User: The target is a bacterial Pleckstrin homology domain-containing protein from Bacillota, and the design is an 88-residue minibinder.

Target: MPELSPKIVGLMSTKLDDGLGMFEFLIGSNEEVLLSYKSVRDRLIVTNKKLLIIDVQGVTGRKKEYMVLPYSKLTGFSCESAGTFDMDAELKVWASAINQVEFQFLKGTDIRPLAKVLNEQLCG

Starting design: GLSKKEIKKAQKEMKKFIKETLKELRKKIDFGLSKKQGKKFYKMFEDEMLEMLKYEAILKIFLEDKDFVREYIVDNYKYQGEVFRRSQ

Here is the predicted structure of the unmutated complex.
């Protein structure tokens, strides 16, 4: 799987239950979806326990690839500031099994809620 | 990856595709916005969708399966339009 450092681009906020049918089997009984982001093919689901990355395959395929990154297995994250005081639309997380995962968001997407969740979960 | 010529061509094609898709969505979906509010939302959303053109990964998806791109635009148009309406 991670012969590449995954990079998910073009993310934009979407409603929390968007596409729920495709990933609800990975959401536990005491687990809550806090944020949902979607690109053309990829999704980033932020819960109170993990980051869930979904890559929806191809024209003919109904294949989906799910990457689960539990907060307990993340070693850090970063956000890049765009100049004075706006957050950049770029965020990275690190985990022991992969080099890093990079998320790039469409301009206008507020990534501060995601950064807050990560700060609380990794540092709290 | 795509050559510089292929990227430029794909960007032109995708830009046209985005604009046409949004023109049809504007006709078919009514958020109950005033004329002024609607013009503001449409411009804001169009500008955001056009940001996709800077990503080669998304251009490749567009060339492979335009329906993924259309579905993404449609779903986000509906959601962001409702978010915009509620904020007014």
């Amino acid at each position: 799987m991670p012969e590449l450092s995954p990079k998910i681009v073009g993310l934009m906020s979407t409603k929390l239950d968007d596409g729920l049918g495709m990933f609800e089997f990975l959401i536990g009984s005491n687990e809550e979806v806090l944020l949902s982001y979607k690109s053309v093919r990829d999704r980033l689901i932020v819960t109170n326990k993990k980051l869930l990355i979904i890559d929806v395959q191809g024209v003919t395929g109904r294949k989906k690839e799910y990457m689960v990154l539990p907060y307990s297995k993340l070693t850090g994250f970063s956000c890049e500031s765009a100049g004075t005081f706006d957050m950049d639309a770029e965020l990275k997380v690190w985990a022991s099994a992969i080099n890093q995962v990079e998320f790039q968001f469409l301009k206008g997407t507020d990534i501060r809620p995601l950064a807050k969740v990560l700060n609380e979960q990794l540092c709290g | 990856g795509l050559s510089k010529k292929e990227i430029k061509k794909a960007q032109k094609e995708m830009k046209k595709f985005i604009k046409e898709t949004l023109k049809e969505l504007r006709k078919k979906i009514d958020f109950g916005l005033s004329k002024k509010q609607g013009k503001k939302f449409y411009k804001m959303f169009e500008d955001e969708m056009l940001e996709m053109l800077k990503y080669e990964a998304i251009l490749k998806i567009f060339l492979e399966d335009k329906d993924f791109v259309r579905e993404y635009i449609v779903d986000n148009y509906k959601y962001q339009g409702e978010v915009f309406r509620r904020s007014q």

How does the design sit?

Model: Binder helix 2 lies against target M12, L106 and K107. The following loop and helix 3 cover target V9, G10, Q104, V40 and R41, while helix 4 meets target M12 to K15 and K38 to V40. All structures here are computed, and each effect reflects a model's assessment of the interface rather than a measurement. Each round is compared with the template, the best design so far.

User: What does the replacement D65F do?

Model: Binder D65, in a loop, rests against target V59. Phenylalanine is predicted to diminish binding sharply. No reliable pose emerges, so the contacts cannot say why.

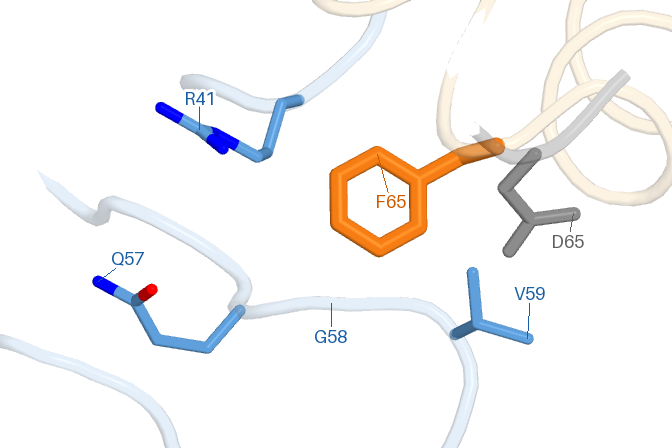
D65F overlaid on the template's pose near target R41 and V59, with the old side chain gray, the new one orange and target residues blue. Throughout, dashed lines are the polar contacts of just the one model drawn; the text counts only contacts that most of the models share.

User: And I61T?

Model: I61, on binder helix 3, touches target V40 and R41. The replacement is predicted to be very harmful, leaving the binder's placement uncertain. Smaller, more polar threonine probably covers that target loop poorly.

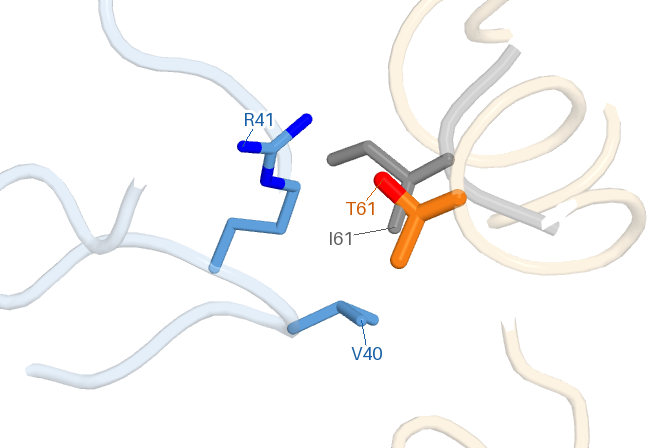
I61T beside target V40 and R41.

User: What about I58G, on the same helix?

Model: I58 nestles against target V9 and V40. A large loss of binding is predicted, with no dependable pose. Glycine removes the nonpolar side chain and may also loosen the helix.

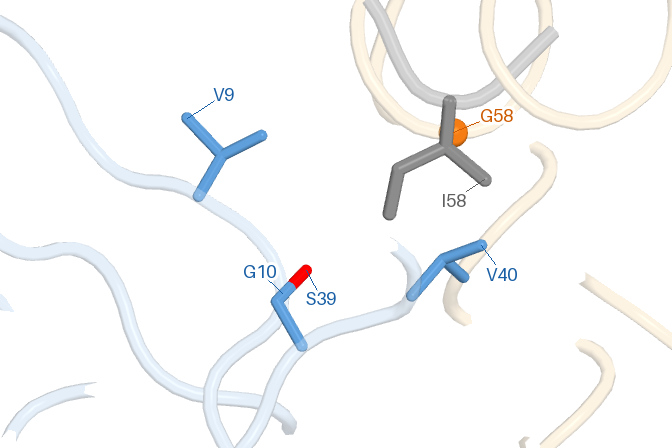
I58G overlaid on the template's pose near target V9 and V40.

User: How does F68Y fare?

Model: F68, on binder helix 4, contacts target V56. Tyrosine is predicted to diminish binding greatly, and the complex becomes ill defined. It adds only a hydroxyl, so perhaps the site cannot accommodate a longer aromatic side chain.

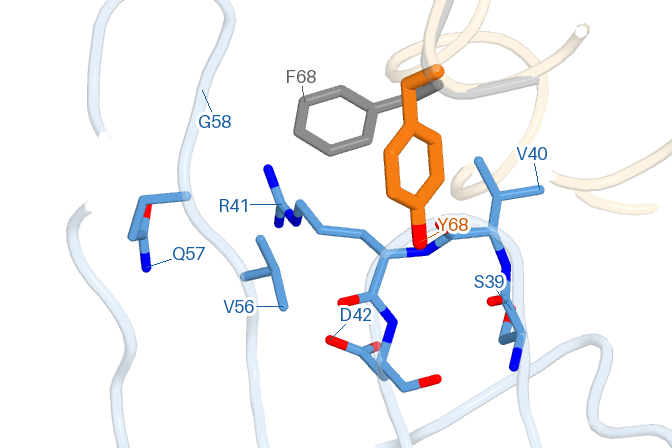
F68Y overlaid on the template's pose near target R41 and V56.

User: What happens with D75W?

Model: D75, also on helix 4, forms a salt bridge with target K38. This round is predicted to be highly harmful. The binder has no clear placement, plausibly because a bulky neutral ring cannot replace the charge pair.

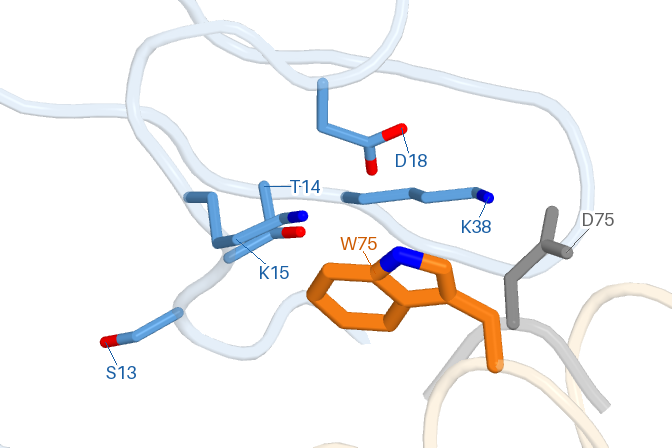
D75W with target K15, D18 and K38.

User: And Y55N?

Model: Y55, in a binder loop, lies across target V9, G10 and Q104. Asparagine is predicted to diminish binding. The pose is uncertain, but a short amide presumably cannot span the surface the ring covers.

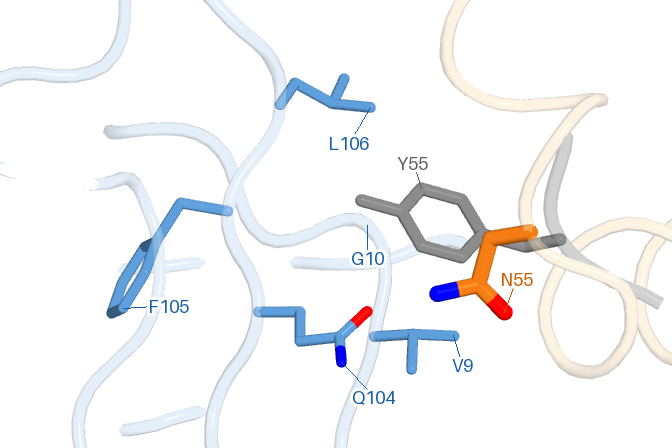
Y55N overlaid on the template's pose near target V9, G10 and Q104.

User: What does E64F do?

Model: E64, on binder helix 3, has no consistent target contact in this template. Phenylalanine is predicted to be very harmful and yields no trustworthy pose. No lost contact explains this.

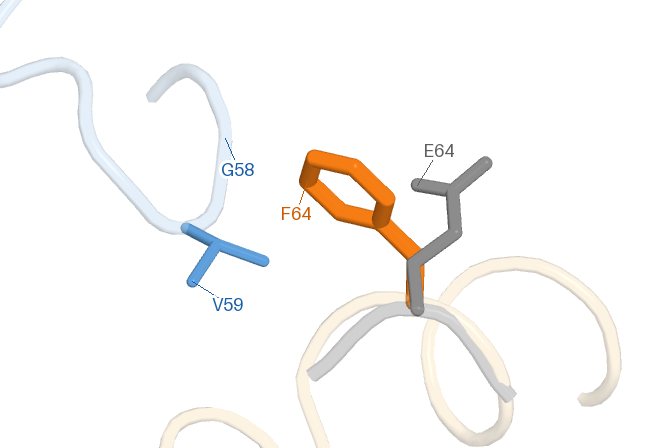
E64F overlaid on the template's pose near target G58 and V59.

User: How about Y72N?

Model: Y72, on binder helix 4, lies against target K38, S39 and V40 and hydrogen bonds to the backbone of G10 and K38. Predicted binding falls steeply, and the docking becomes unreliable. Losing the large ring likely leaves a gap in the interface.

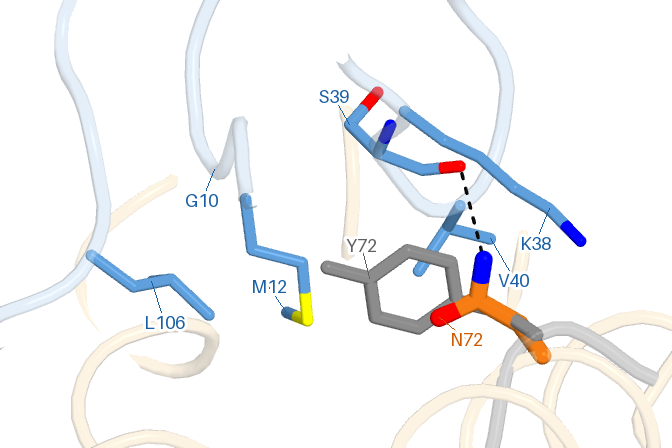
Y72N among target G10, K38, S39 and V40.

User: What if E64L is tried?

Model: This replaces the same binder glutamate, which lacks a steady target partner. Leucine is predicted to diminish binding severely, again without a settled pose. Both nonpolar replacements remove a negative charge, which may matter more than the contacts suggest.

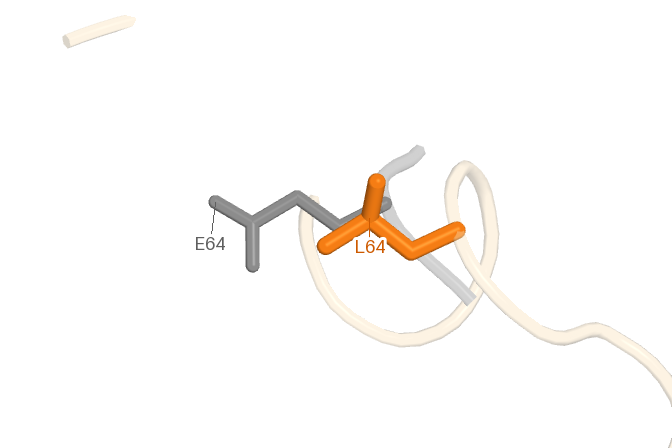
E64L, with no target residue close enough to be drawn.

User: And A57M?

Model: A57, on binder helix 3, only grazes target V9. Methionine is predicted to be harmful. Crowding is possible, but with the placement in doubt the cause stays open.

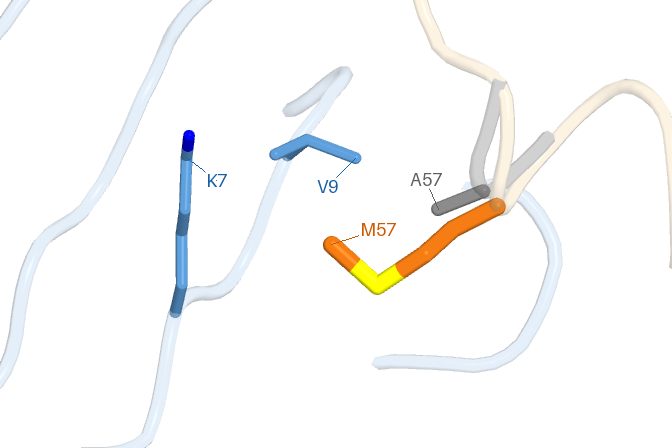
A57M near target K7 and V9.

User: What does F68D do?

Model: It replaces the binder ring that rests on target V56. Aspartate is predicted to boost binding greatly, and this variant becomes the template. D68 forms a salt bridge with target R41, and binder E48 gains contact with target K107. Charge pairing with the arginine probably suits this spot better than either phenylalanine or tyrosine does.

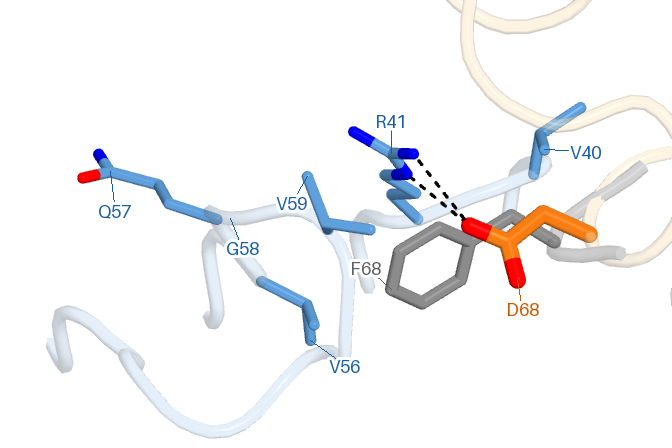
F68D with target R41 and V56.

User: How does Y72F fare on that template?

Model: Binder Y72 still contacts target K38 to V40 and bonds to the backbone of G10 and K38. The replacement is predicted to be harmless, with no real gain, so the template keeps tyrosine. F72 loses both hydrogen bonds but retains the packing and adds target M12 and L106, while binder E48 loses M12. The ring seems to matter more than its hydroxyl.

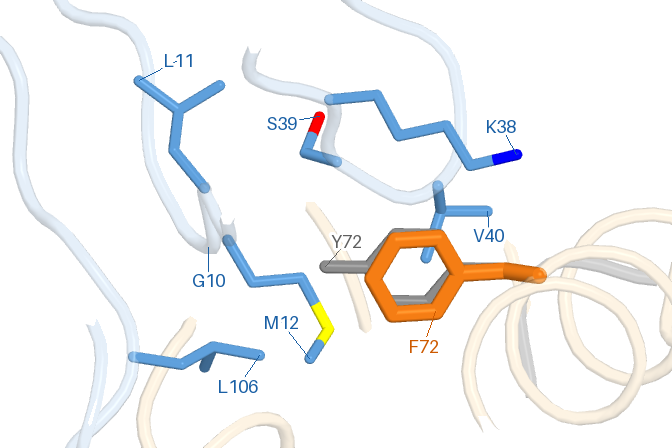
Y72F among target M12, K38, V40 and L106.

User: And Y72T?

Model: The same tyrosine, with its packing and backbone bonds, gives way to a small branched residue. That is predicted to diminish binding. T72 reaches only target V40; binder E48 and Q80 also lose target M12, and binder I58 loses target V9. Together with asparagine and phenylalanine, this suggests that a ring here helps seat the surrounding interface.

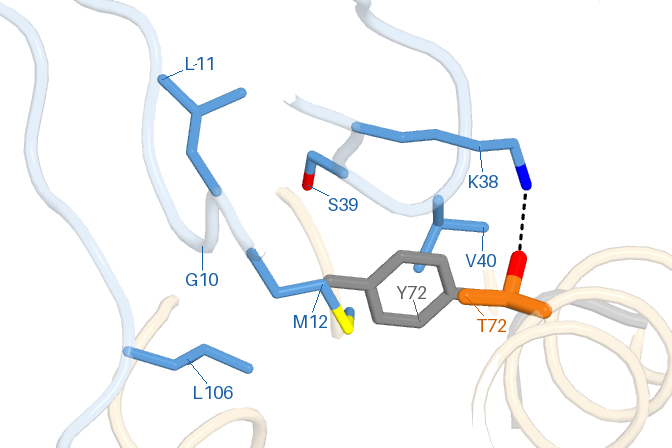
Y72T among target G10, M12, K38 and V40.

User: What about E48S?

Model: E48, on binder helix 2, touches target M12, L106 and K107. Serine is predicted to be helpful and joins F68D in the template. S48 keeps M12 and hydrogen bonds to the backbone of K107. Binder E51 gains a bond to that backbone too, and binder Y55 gains one to target Q104. The shorter side chain may let the helix settle into better hydrogen bonding geometry.

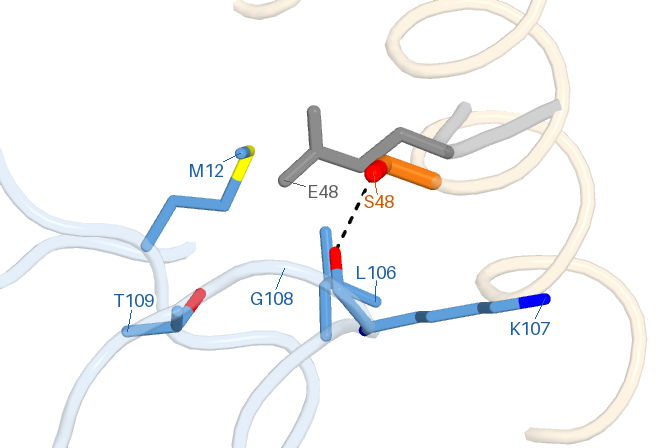
E48S beside target M12, L106 and K107.

User: What happens with M52W?

Model: M52, on binder helix 2, leans on target L106. Tryptophan is predicted to diminish binding substantially. W52 touches both L106 and target V40, but binder Y72 loses its bond to target G10, and binder D75 loses its salt bridge with target K38. The bulky ring probably nudges helix 4 out of position, costing more than the added contact offers.

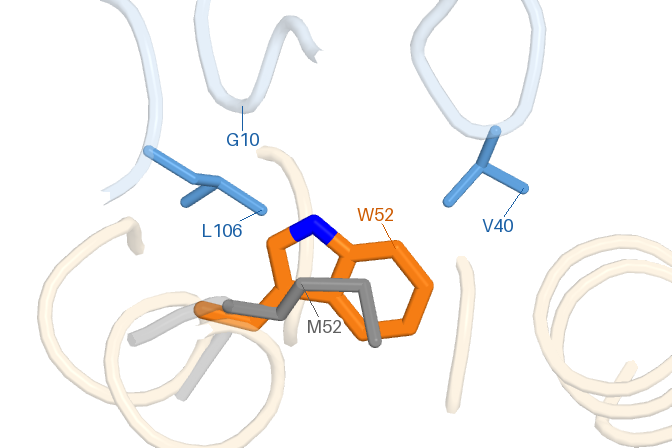
M52W with target G10, V40 and L106.

User: And E64D?

Model: In the current template, binder E64 forms a salt bridge with target R41 and touches target V59. Predicted binding is essentially unchanged, so glutamate stays. D64 keeps the salt bridge and gives up V59. Charge appears more important than length, which fits the nonpolar replacements, although those use a different template.

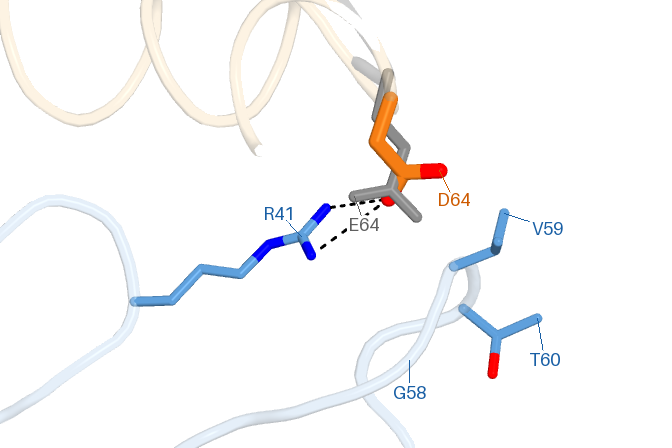
E64D near target R41 and V59.

User: What does D47W do?

Model: D47, on binder helix 2, just brushes target K107. Tryptophan is predicted to be harmless but brings no advantage, and it is not carried forward. W47 lies against K107, probably too near the rim of the interface to add much.

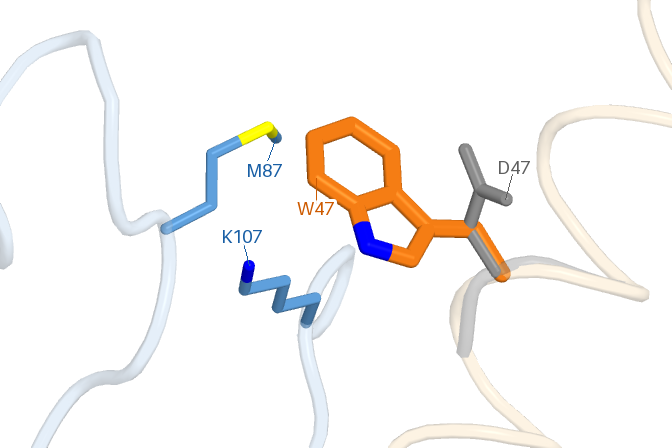
D47W near target M87 and K107.

User: Which design is best overall?

Model: The template carrying F68D+E48S is best, and it is predicted to bind far better than the start, with a confidently modelled interface.

Final design: GLSKKEIKKAQKEMKKFIKETLKELRKKIDFGLSKKQGKKFYKMFEDSMLEMLKYEAILKIFLEDKDDVREYIVDNYKYQGEVFRRSQ

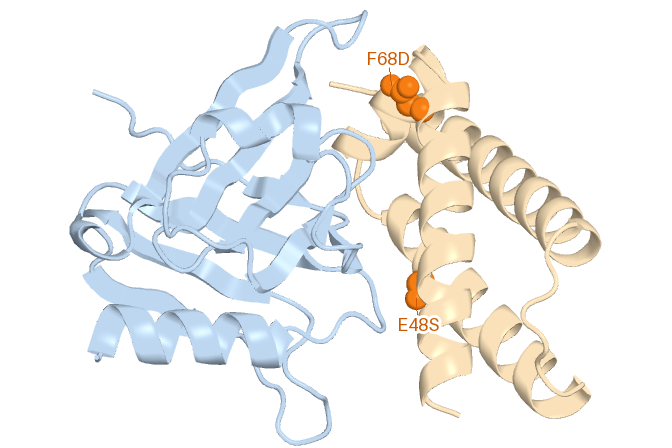
The whole final complex, with the target pale blue, the binder pale orange and the side chains of F68D+E48S as orange spheres.

User: What does this target want from a binder?

Model: The predictions favor nonpolar cover over target V9, V40 and L106, flanked by acidic partners for its basic residues. On the binder, that means an aromatic ring at 72, either tyrosine or phenylalanine, along with tyrosine at 55, isoleucines at 58 and 61, and flexible methionine at 52. Aspartate at 68 and either acid at 64 pair with target R41, while binder D75 pairs with target K38. Small, polar serine at 48 suits the backbone of target K107.

They disfavor shrinking binder positions 55, 58, 61 or 72, placing an aromatic ring at 68, and exchanging the acids at 64, 65 or 75 for large nonpolar residues. Many of those losses come from the starting template and lack a reliable pose, so their causes are tentative. Extra bulk is tolerated at 47, but the predictions argue against it at 52 and 57.